# Shaping an antibody against a Lysobacter nitrile hydratase

A lone tryptophan, set in a helix near the end of the chain and followed by two isoleucines, gives this site a hydrophobic landmark. The target is a nitrile hydratase from Lysobacter, possibly just one domain of it, and the binder is an antibody Fv.

Target sequence: MANQSQTLALLKGLAEDDALRARMETDPVATLAEFGFVVDPSIAPERVSLPSKEHLRENADKFARQLEATSGWIIFCR

Starting design: VH: QVQLVQSGAEVKKPGASVKVSCKASGYTFTYYYINWVRQAPGQGLEWMGNINPYSGSANYNEKFKNRVTMTRDTSTSTVYMELSSLRSEDTAVYYCARPYNIALAYWGQGTLVTVSS VL: DIVMTQSPDSLAVSLGERATINCKSSQSLSDEYYDRLFLTWYQQKPGQPPKLLIYWASTRESGVPDRFSGSGSGTDFTLTISSLQAEDVAVYYCQNTYDGLPTFGGGTKVEIK

This is the structural model for those sequences.
């Protein structure tokens, strides 16, 4: 069974939850791990910028698949 | 040094199943999804799906979703792809691959699966 | 699904001459937020797995000679080999990952004329 519920929960949180967005932007490695995306902390940036809530809502399915295709690394690709 | 080492070639009859393994080394196994891509003789590349080795969850190409199962064993850093109800059209080289950034940067050596009566 | 169309299917080029491979996507691979093109090129020699050449449309992977370059915009992409070498005989594939569902072009076989 797919782990789609964690991906969808992260995406919903980034589109709706200001506290989660702030944690993601300031501590992305730990925040990704809360949702099952474990990334290499030795090479991951310490901070990220997120798309607007509106952009995430408009592109939800694409971003969800990008998260899984890149093992969470899409967060760092800006 | 990232390596993906796959199990050996297989010959199968139509209707059977095949399970191909891909052993990862040189990195933390749970950090990266493993993708499966196949290539029929003389043909192009076809993505079959991927698996999250941390959770064991998989995403499948719709074309294969009823016949493919991807699993992993974290104790051996190994992923598996099982394709059932084999047809002659499933004759192909099956590759596992690990991403880096948006691209598939590391590939296994490939496993030839031949389906013939 | 995003359809990737490569042309030509095969190409014969004299040693030292320029080889040009085209790839067209059924929709734009440009993303406003990332300011990036979600297009990747692979090289595959007989009996070998694909080898990553270029990602983000124009970024060479480590160890790839600078005679390989990628360019493009929106839906139209080009891989150029500025001076073909004998070891560049291979099939070249473009790939998109714009929407997280990888799809590949049909390939372009490059041979020495």
């Amino acid at each position: 069974m797919a782990n789609q519920s964690q991906t969808l929960a992260l995406l919903k949180g980034l589109a709706e939850d200001d506290a989660l967005r702030a944690r993601m932007e300031t501590d992305p490695v730990a925040t990704l791990a809360e949702f099952g995306f474990v990334v290499d902390p030795s090479i991951a940036p310490e901070r990220v910028s997120l798309p607007s809530k509106e952009h995430l809502r408009e592109n939800a399915d694409k971003f969800a698949r990008q998260l899984e295709a890149t093992s969470g690394w899409i967060i760092f690709c800006r | 040094q990232v390596q993906l080492v796959q199990s050996g070639a297989e010959v199968k009859k139509p209707g059977a199943s095949v399970k191909v393994s891909c052993k990862a080394s040189g990195y933390t196994f749970t950090y990266y999804y493993i993708n499966w891509v196949r290539q029929a003789p003389g043909q192009g590349l076809e993505w079959m799906g991927n698996i999250n080795p941390y959770s064991g969850s998989a995403n499948y190409n719709e074309k294969f979703k009823n016949r493919v199962t991807m699993t992993r064993d974290t104790s051996t850093s190994t992923v598996y792809m099982e394709l059932s109800s084999l047809r002659s059209e499933d004759t192909a080289v099956y590759y596992c691959a690990r991403p880096y950034n948006i691209a598939l940067a590391y590939w296994g050596q490939g496993t030839l699966v031949t389906v013939s009566s | 699904d995003i359809v990737m169309t490569q042309s030509p299917d095969s190409l014969a080029v004299s040693l030292g001459e320029r080889a040009t491979i085209n790839c067209k996507s059924s929709q734009s691979l440009s993303d406003e937020y990332y300011d990036r093109l979600f297009l990747t090129w692979y090289q595959q020699k007989p009996g070998q797995p694909p080898k990553l050449l270029i990602y983000w449309a124009s970024t060479r992977e480590s160890g790839v000679p600078d005679r390989f370059s990628g360019s493009g915009s929106g839906t139209d992409f080009t891989l150029t080999i500025s001076s073909l070498q004998a070891e560049d005989v291979a099939v070249y594939y473009c790939q998109n990952t714009y929407d997280g569902l990888p799809t590949f072009g049909g390939g372009t076989k490059v041979e020495i004329k």

All structures and outcomes here come from a structure prediction model rather than from measurement, so real binding may differ. Binder residues carry H: or L: for the heavy or light chain, target residues have no prefix, and numbering is sequential along each chain.

At the start, the heavy chain covers the target's G36 to P41 loop and reaches E68, S71 and W73. The light chain meets S49 to P51, the helix around K62 and Q66, and the tail from I74 to R78. This design is the current lead until a change improves on it.

## Step 1: L:F38Y

L:F38Y, in CDR-L1, is disfavored by the calculation. The phenylalanine rests against Q66 and I74, whereas the tyrosine variant cannot be placed reliably on the target. The added hydroxyl may lack room or a hydrogen-bond partner there.

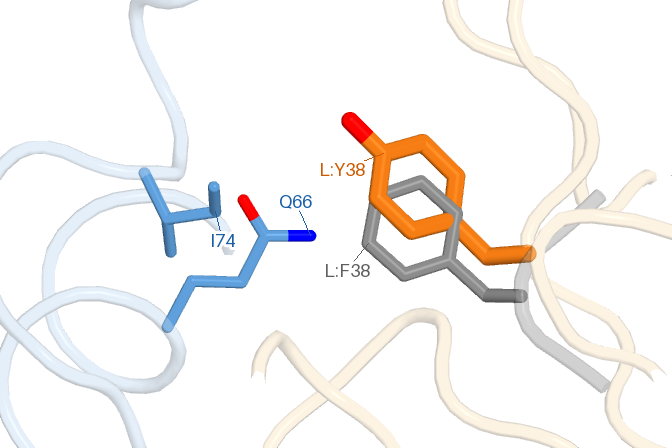
L:F38Y is shown with the old side chain in gray, the new one in orange, and target residues Q66 and I74 in blue. Here and below, any dashes link polar atoms that lie close in one sampled model; only those that persist from model to model count as bonds in the text.

## Step 2: L:Y34L

The CDR-L1 change L:Y34L is predicted to diminish binding. The tyrosine lies against I74, C77 and R78, and no trustworthy pose emerges with leucine. Leucine is hydrophobic but has no flat ring or hydroxyl, so hydrophobicity alone seems insufficient against this tail.

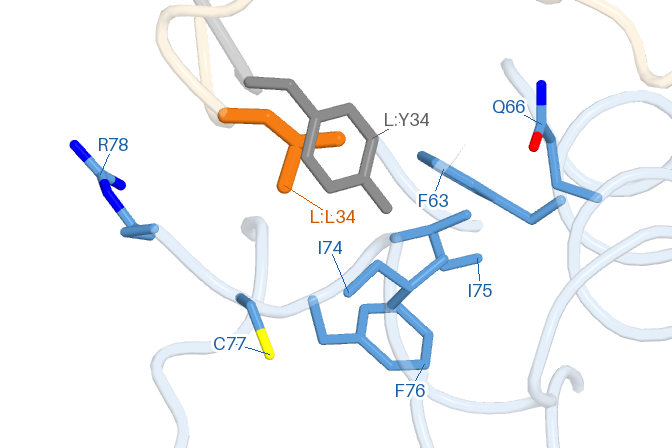
L:Y34L appears with target residues including I74, C77 and R78.

## Step 3: H:A58L, L:Y33Q and L:W56Q

Together, H:A58L, L:Y33Q and L:W56Q are strongly disfavored. In the current lead, L:Y33 of CDR-L1 contacts L50, P51, H55 and R78 and hydrogen-bonds to the S49 backbone. L:W56 of CDR-L2 covers C77, while H:A58 of CDR-H2 has no steady partner. The variant's placement is uncertain. Trading two rings for flexible polar side chains is a plausible cause, but no single change can be blamed.

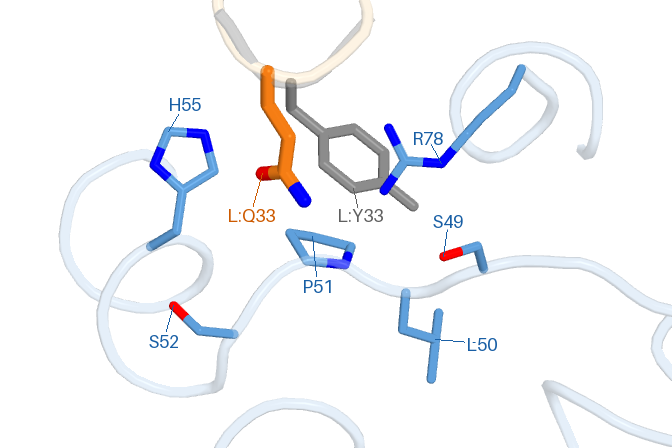
L:Y33Q is drawn with the target's S49 to S52, H55 and R78.

## Step 4: H:S55D

H:S55D leaves predicted binding about the same and is not kept. Serine and aspartate both merely graze N3, suggesting that this CDR-H2 position is too peripheral for the new charge to matter.

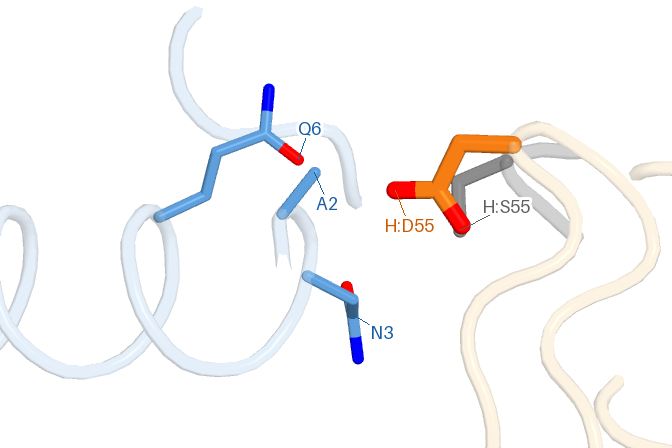
H:S55D sits beside target residues A2, N3 and Q6.

## Step 5: H:Y31R, L:Y34P and L:Y98L

The combination of H:Y31R, L:Y34P and L:Y98L is predicted to diminish binding sharply. Beforehand, H:Y31 of CDR-H1 lies along V38 to P41, L:Y34 covers the tail, and L:Y98 of CDR-L3 hydrogen-bonds to K62 and, through its backbone, Q66. Afterward, no arrangement is dependable. Removing rings from separate patches probably adds up, and proline may also distort CDR-L1.

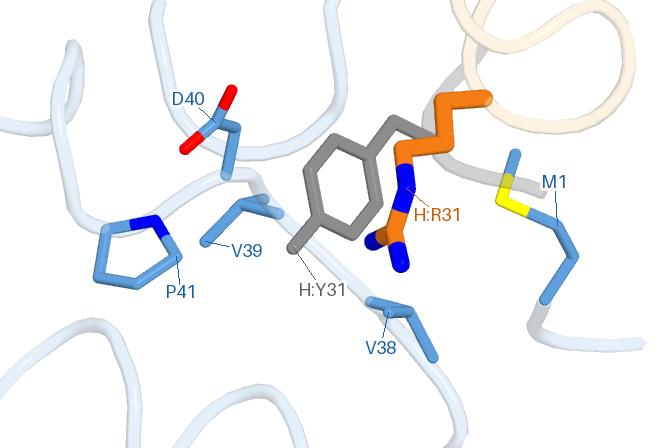
H:Y31R is shown with the target's M1 and V38 to P41.

## Step 6: L:T97N

The calculation is essentially indifferent to L:T97N, so the current lead stands. In CDR-L3, threonine has no lasting target contact, and asparagine only skims Q66. Elsewhere, H:N101 gains contact with I74, while H:Y33 lets go of S71 and L:Y33 loses its backbone hydrogen bond to R78. These shifts may roughly cancel.

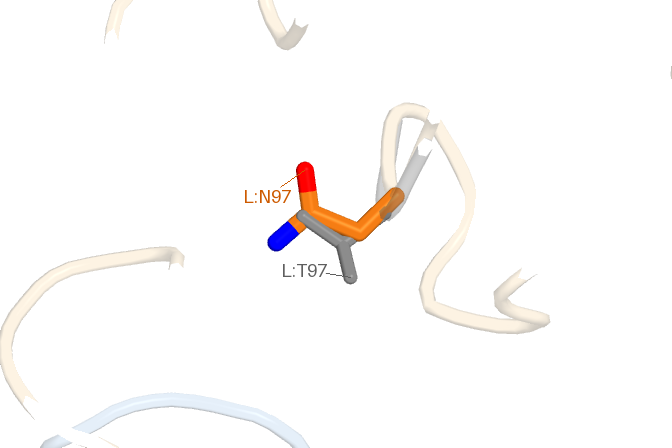
L:T97N is shown with no target residue near enough to draw.

## Step 7: L:Y34V

With L:Y34V, binding is predicted to diminish. The ring that meets I74, C77 and R78 gives way to a short, branched side chain, and the model settles on no clear pose. Valine and leucine both fall short, which suggests that the tail needs tyrosine's reach, broad face or hydroxyl.

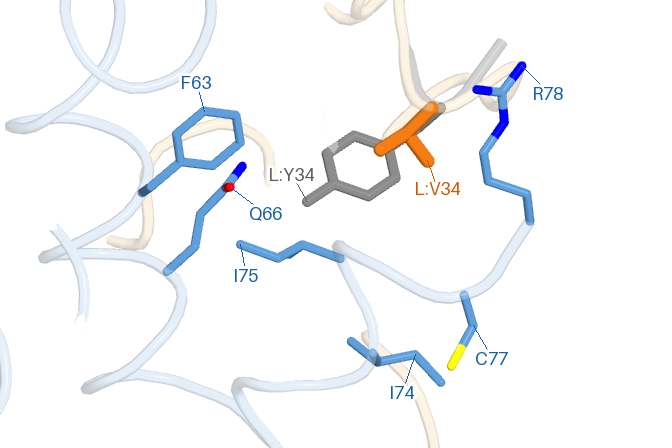
L:Y34V appears among target residues including F63, I74, C77 and R78.

## Step 8: H:Y54G

H:Y54G is neither favored nor disfavored, and is set aside. This CDR-H2 tyrosine leans on G36 and V38, whereas glycine just brushes M1. A new contact between H:Y100 and I43 may compensate, or the ring may contribute little. A visible contact is not necessarily an essential one.

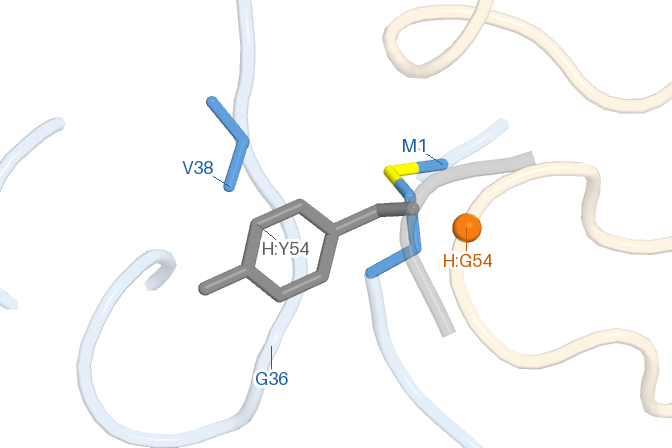
H:Y54G is drawn with target residues M1, G36 and V38.

## Step 9: H:T30I, H:Y31W and L:R36K

Together, H:T30I, H:Y31W and L:R36K are predicted to boost binding, and all three enter the current lead. In CDR-H1, isoleucine presses on V38, which threonine hardly reaches, and tryptophan keeps tyrosine's contacts with V38 to P41. In CDR-L1, lysine only grazes C77, as arginine does. Elsewhere, H:S57 loses its packing against N3. More nonpolar surface against the valine-rich loop could explain the gain, although the changes are not tested separately.

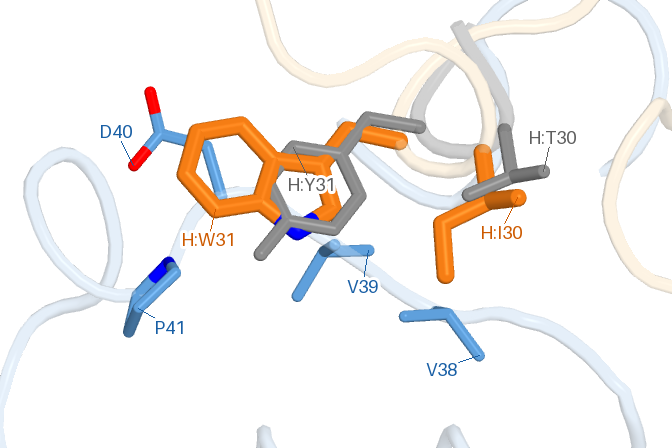
H:Y31W and H:T30I are shown with the target's V38, V39, D40 and P41.

## Step 10: L:D99R

The calculation strongly disfavors L:D99R. The CDR-L3 aspartate hydrogen-bonds through its backbone to R65, and the arginine variant has no reliable pose. Arginine could in principle keep a backbone bond, so the likelier problem is a bulky positive side chain near the target's K62 and R65.

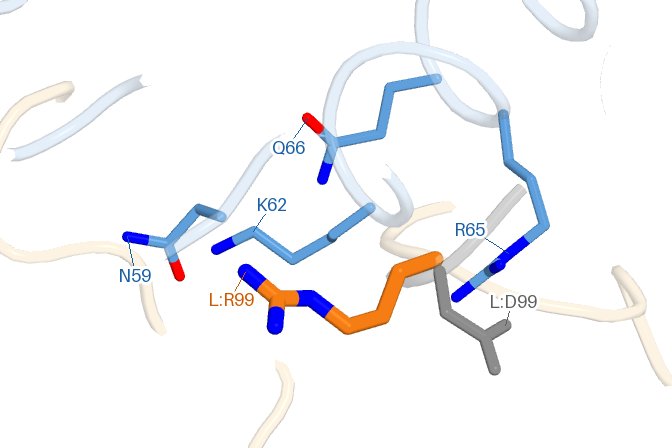
L:D99R, laid onto the earlier design's pose, appears with target residues N59, K62, R65 and Q66.

## Step 11: L:G100A

L:G100A is predicted to diminish binding greatly. This CDR-L3 glycine lightly touches R65, Q66 and A69. Alanine presses against R65, and the pose shifts. L:D99 gains a salt bridge to R65, but H:I30 and H:W31 lose V38, and H:Y33 no longer rests on E68. Even a methyl group seems enough to lever the heavy chain out of position.

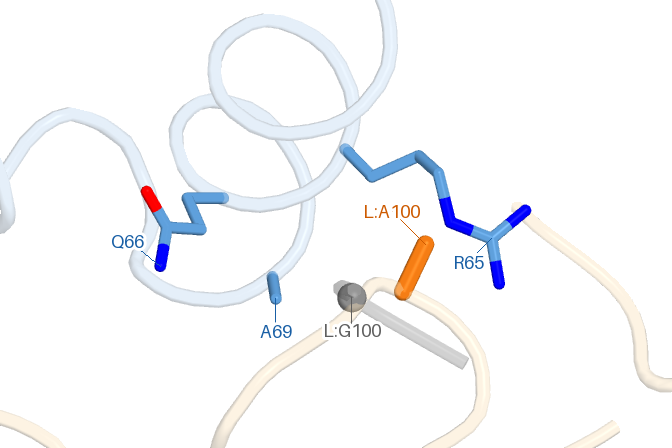
L:G100A sits beside the target's R65, Q66 and A69.

## Step 12: H:Y32R, H:A58P and L:Y33W

The set H:Y32R, H:A58P and L:Y33W is heavily disfavored. In CDR-H1, arginine lies against W73, where the current lead's tyrosine has only glancing contacts with other residues. Proline, which lacks an amide hydrogen, loses the backbone bond from H:A58 to Q4. Tryptophan adds packing on S49 and H55 but drops the hydrogen bond to the S49 backbone.

Elsewhere, L:Y34 loses a hydrogen bond to I74 and L:F38 leaves Q66, while L:D99 gains a salt bridge to R65. The losses may outweigh the gains, but individual contributions remain unresolved.

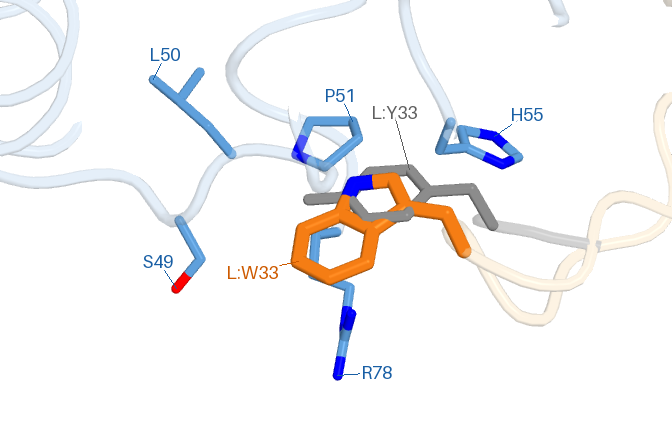
L:Y33W is drawn with target residues S49, L50, P51, H55 and R78.

## Step 13: H:N101L

H:N101L, in CDR-H3, is favored by the calculation and joins the current lead. Asparagine rests on W73, whereas leucine makes only light contact with A69, T70, W73 and C77. A nonpolar side chain may suit this largely hydrophobic patch, but the contacts alone do not explain the gain.

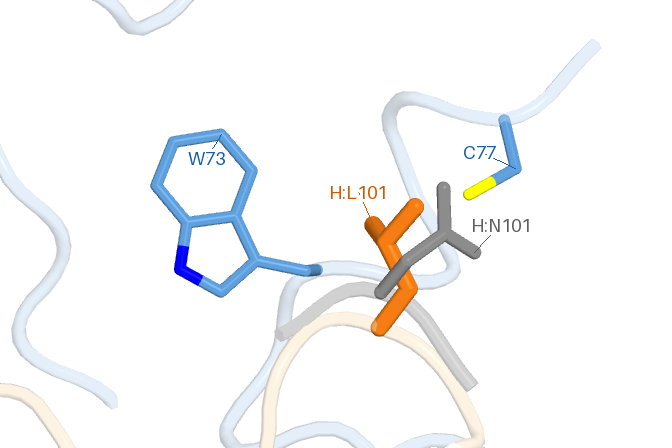
H:N101L appears with the target's W73 and C77.

## Step 14: H:Y54Q, H:S57A and L:G100F

Predicted binding falls steeply with H:Y54Q, H:S57A and L:G100F. In CDR-H2, glutamine retains V38 but loses G36, and alanine gives up serine's hydrogen bond and packing with N3. Phenylalanine meets R65 and A69, and the binder shifts. H:Y32 gains D40 and H:S55 gains M1, but H:I30 loses V38, and H:Y33 loses F37 and its bond to S71. The resemblance to step 11 points toward crowding at L:G100 without isolating it.

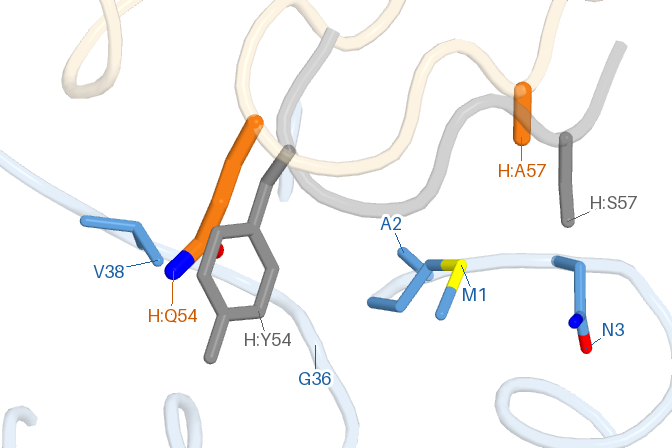
H:Y54Q and H:S57A are shown with target residues M1 to N3, G36 and V38.

## Step 15: H:Y54M, L:K36Y and L:F38L

Combining H:Y54M, L:K36Y and L:F38L is strongly disfavored. The new tyrosine meets C77 more fully than lysine does, but methionine keeps only V38, losing G36, and leucine keeps only I74, losing Q66. H:I30, H:Y33 and H:N52 also lose contacts along G36 to V38. A looser hold on that loop may contribute, whichever change causes it.

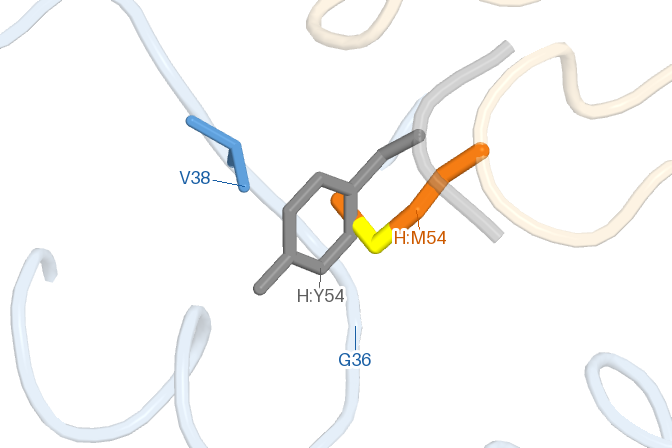
H:Y54M sits beside the target's G36 and V38.

## Step 16: L:S30L

L:S30L is predicted to boost binding and is carried forward. Neither residue at this CDR-L1 position contacts the target steadily. Elsewhere, L:Y33 gains packing with F63, L:W56 with I74 and H:Y32 with W73, while L:Y98 loses its hydrogen bond to K62. The benefit appears indirect, perhaps arising from how the loop settles.

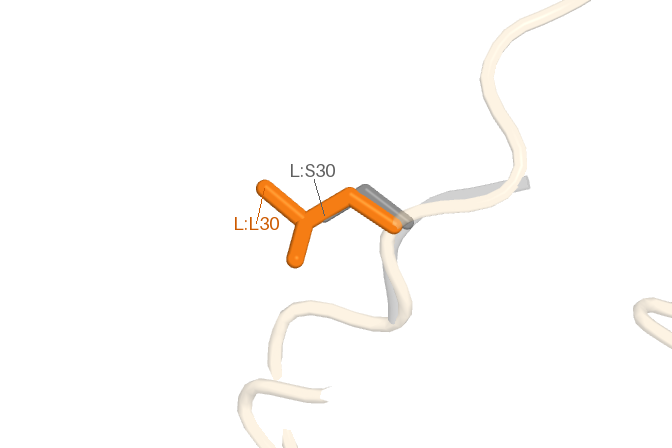
L:S30L is shown without target residues, as none lies close enough.

## What this target wants from a binder

The best design overall comes from step 16 and carries H:T30I, H:Y31W, H:N101L, L:S30L and L:R36K. The calculation favors it far above the start and models its interface with confidence.

Final design: VH: QVQLVQSGAEVKKPGASVKVSCKASGYTFIWYYINWVRQAPGQGLEWMGNINPYSGSANYNEKFKNRVTMTRDTSTSTVYMELSSLRSEDTAVYYCARPYLIALAYWGQGTLVTVSS VL: DIVMTQSPDSLAVSLGERATINCKSSQSLLDEYYDKLFLTWYQQKPGQPPKLLIYWASTRESGVPDRFSGSGSGTDFTLTISSLQAEDVAVYYCQNTYDGLPTFGGGTKVEIK

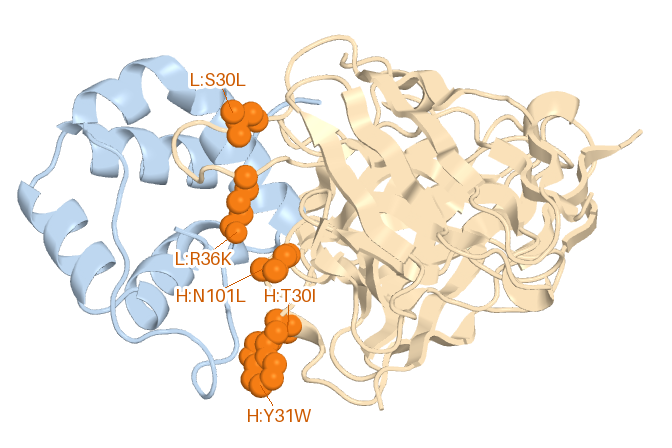
The whole final complex shows the target in pale blue, the binder in pale orange, and side chains that differ from the start as orange spheres.

On the heavy chain, the predictions favor broad nonpolar surface against V38 to P41, supplied by H:I30 and H:W31, though that evidence comes from a combined change. They also prefer leucine to asparagine at H:101, near W73. H:Y33 and H:N59 add hydrogen bonds to E68, while the ring of H:Y54 appears dispensable.

On the light chain, they favor aromatic residues around the target's tail: L:Y33, which also hydrogen-bonds to the S49 and L50 backbone, L:Y34, L:F38 and L:W56. L:D31 and L:Y98 engage K62 and Q66, and leucine at L:30 helps without steady contact.

The predictions argue against leucine or valine at L:34, an added hydroxyl at L:38, arginine at L:99 beside the target's basic residues, and even a small side chain in place of glycine at L:100. Across the site, they favor new packing that leaves the overall pose intact.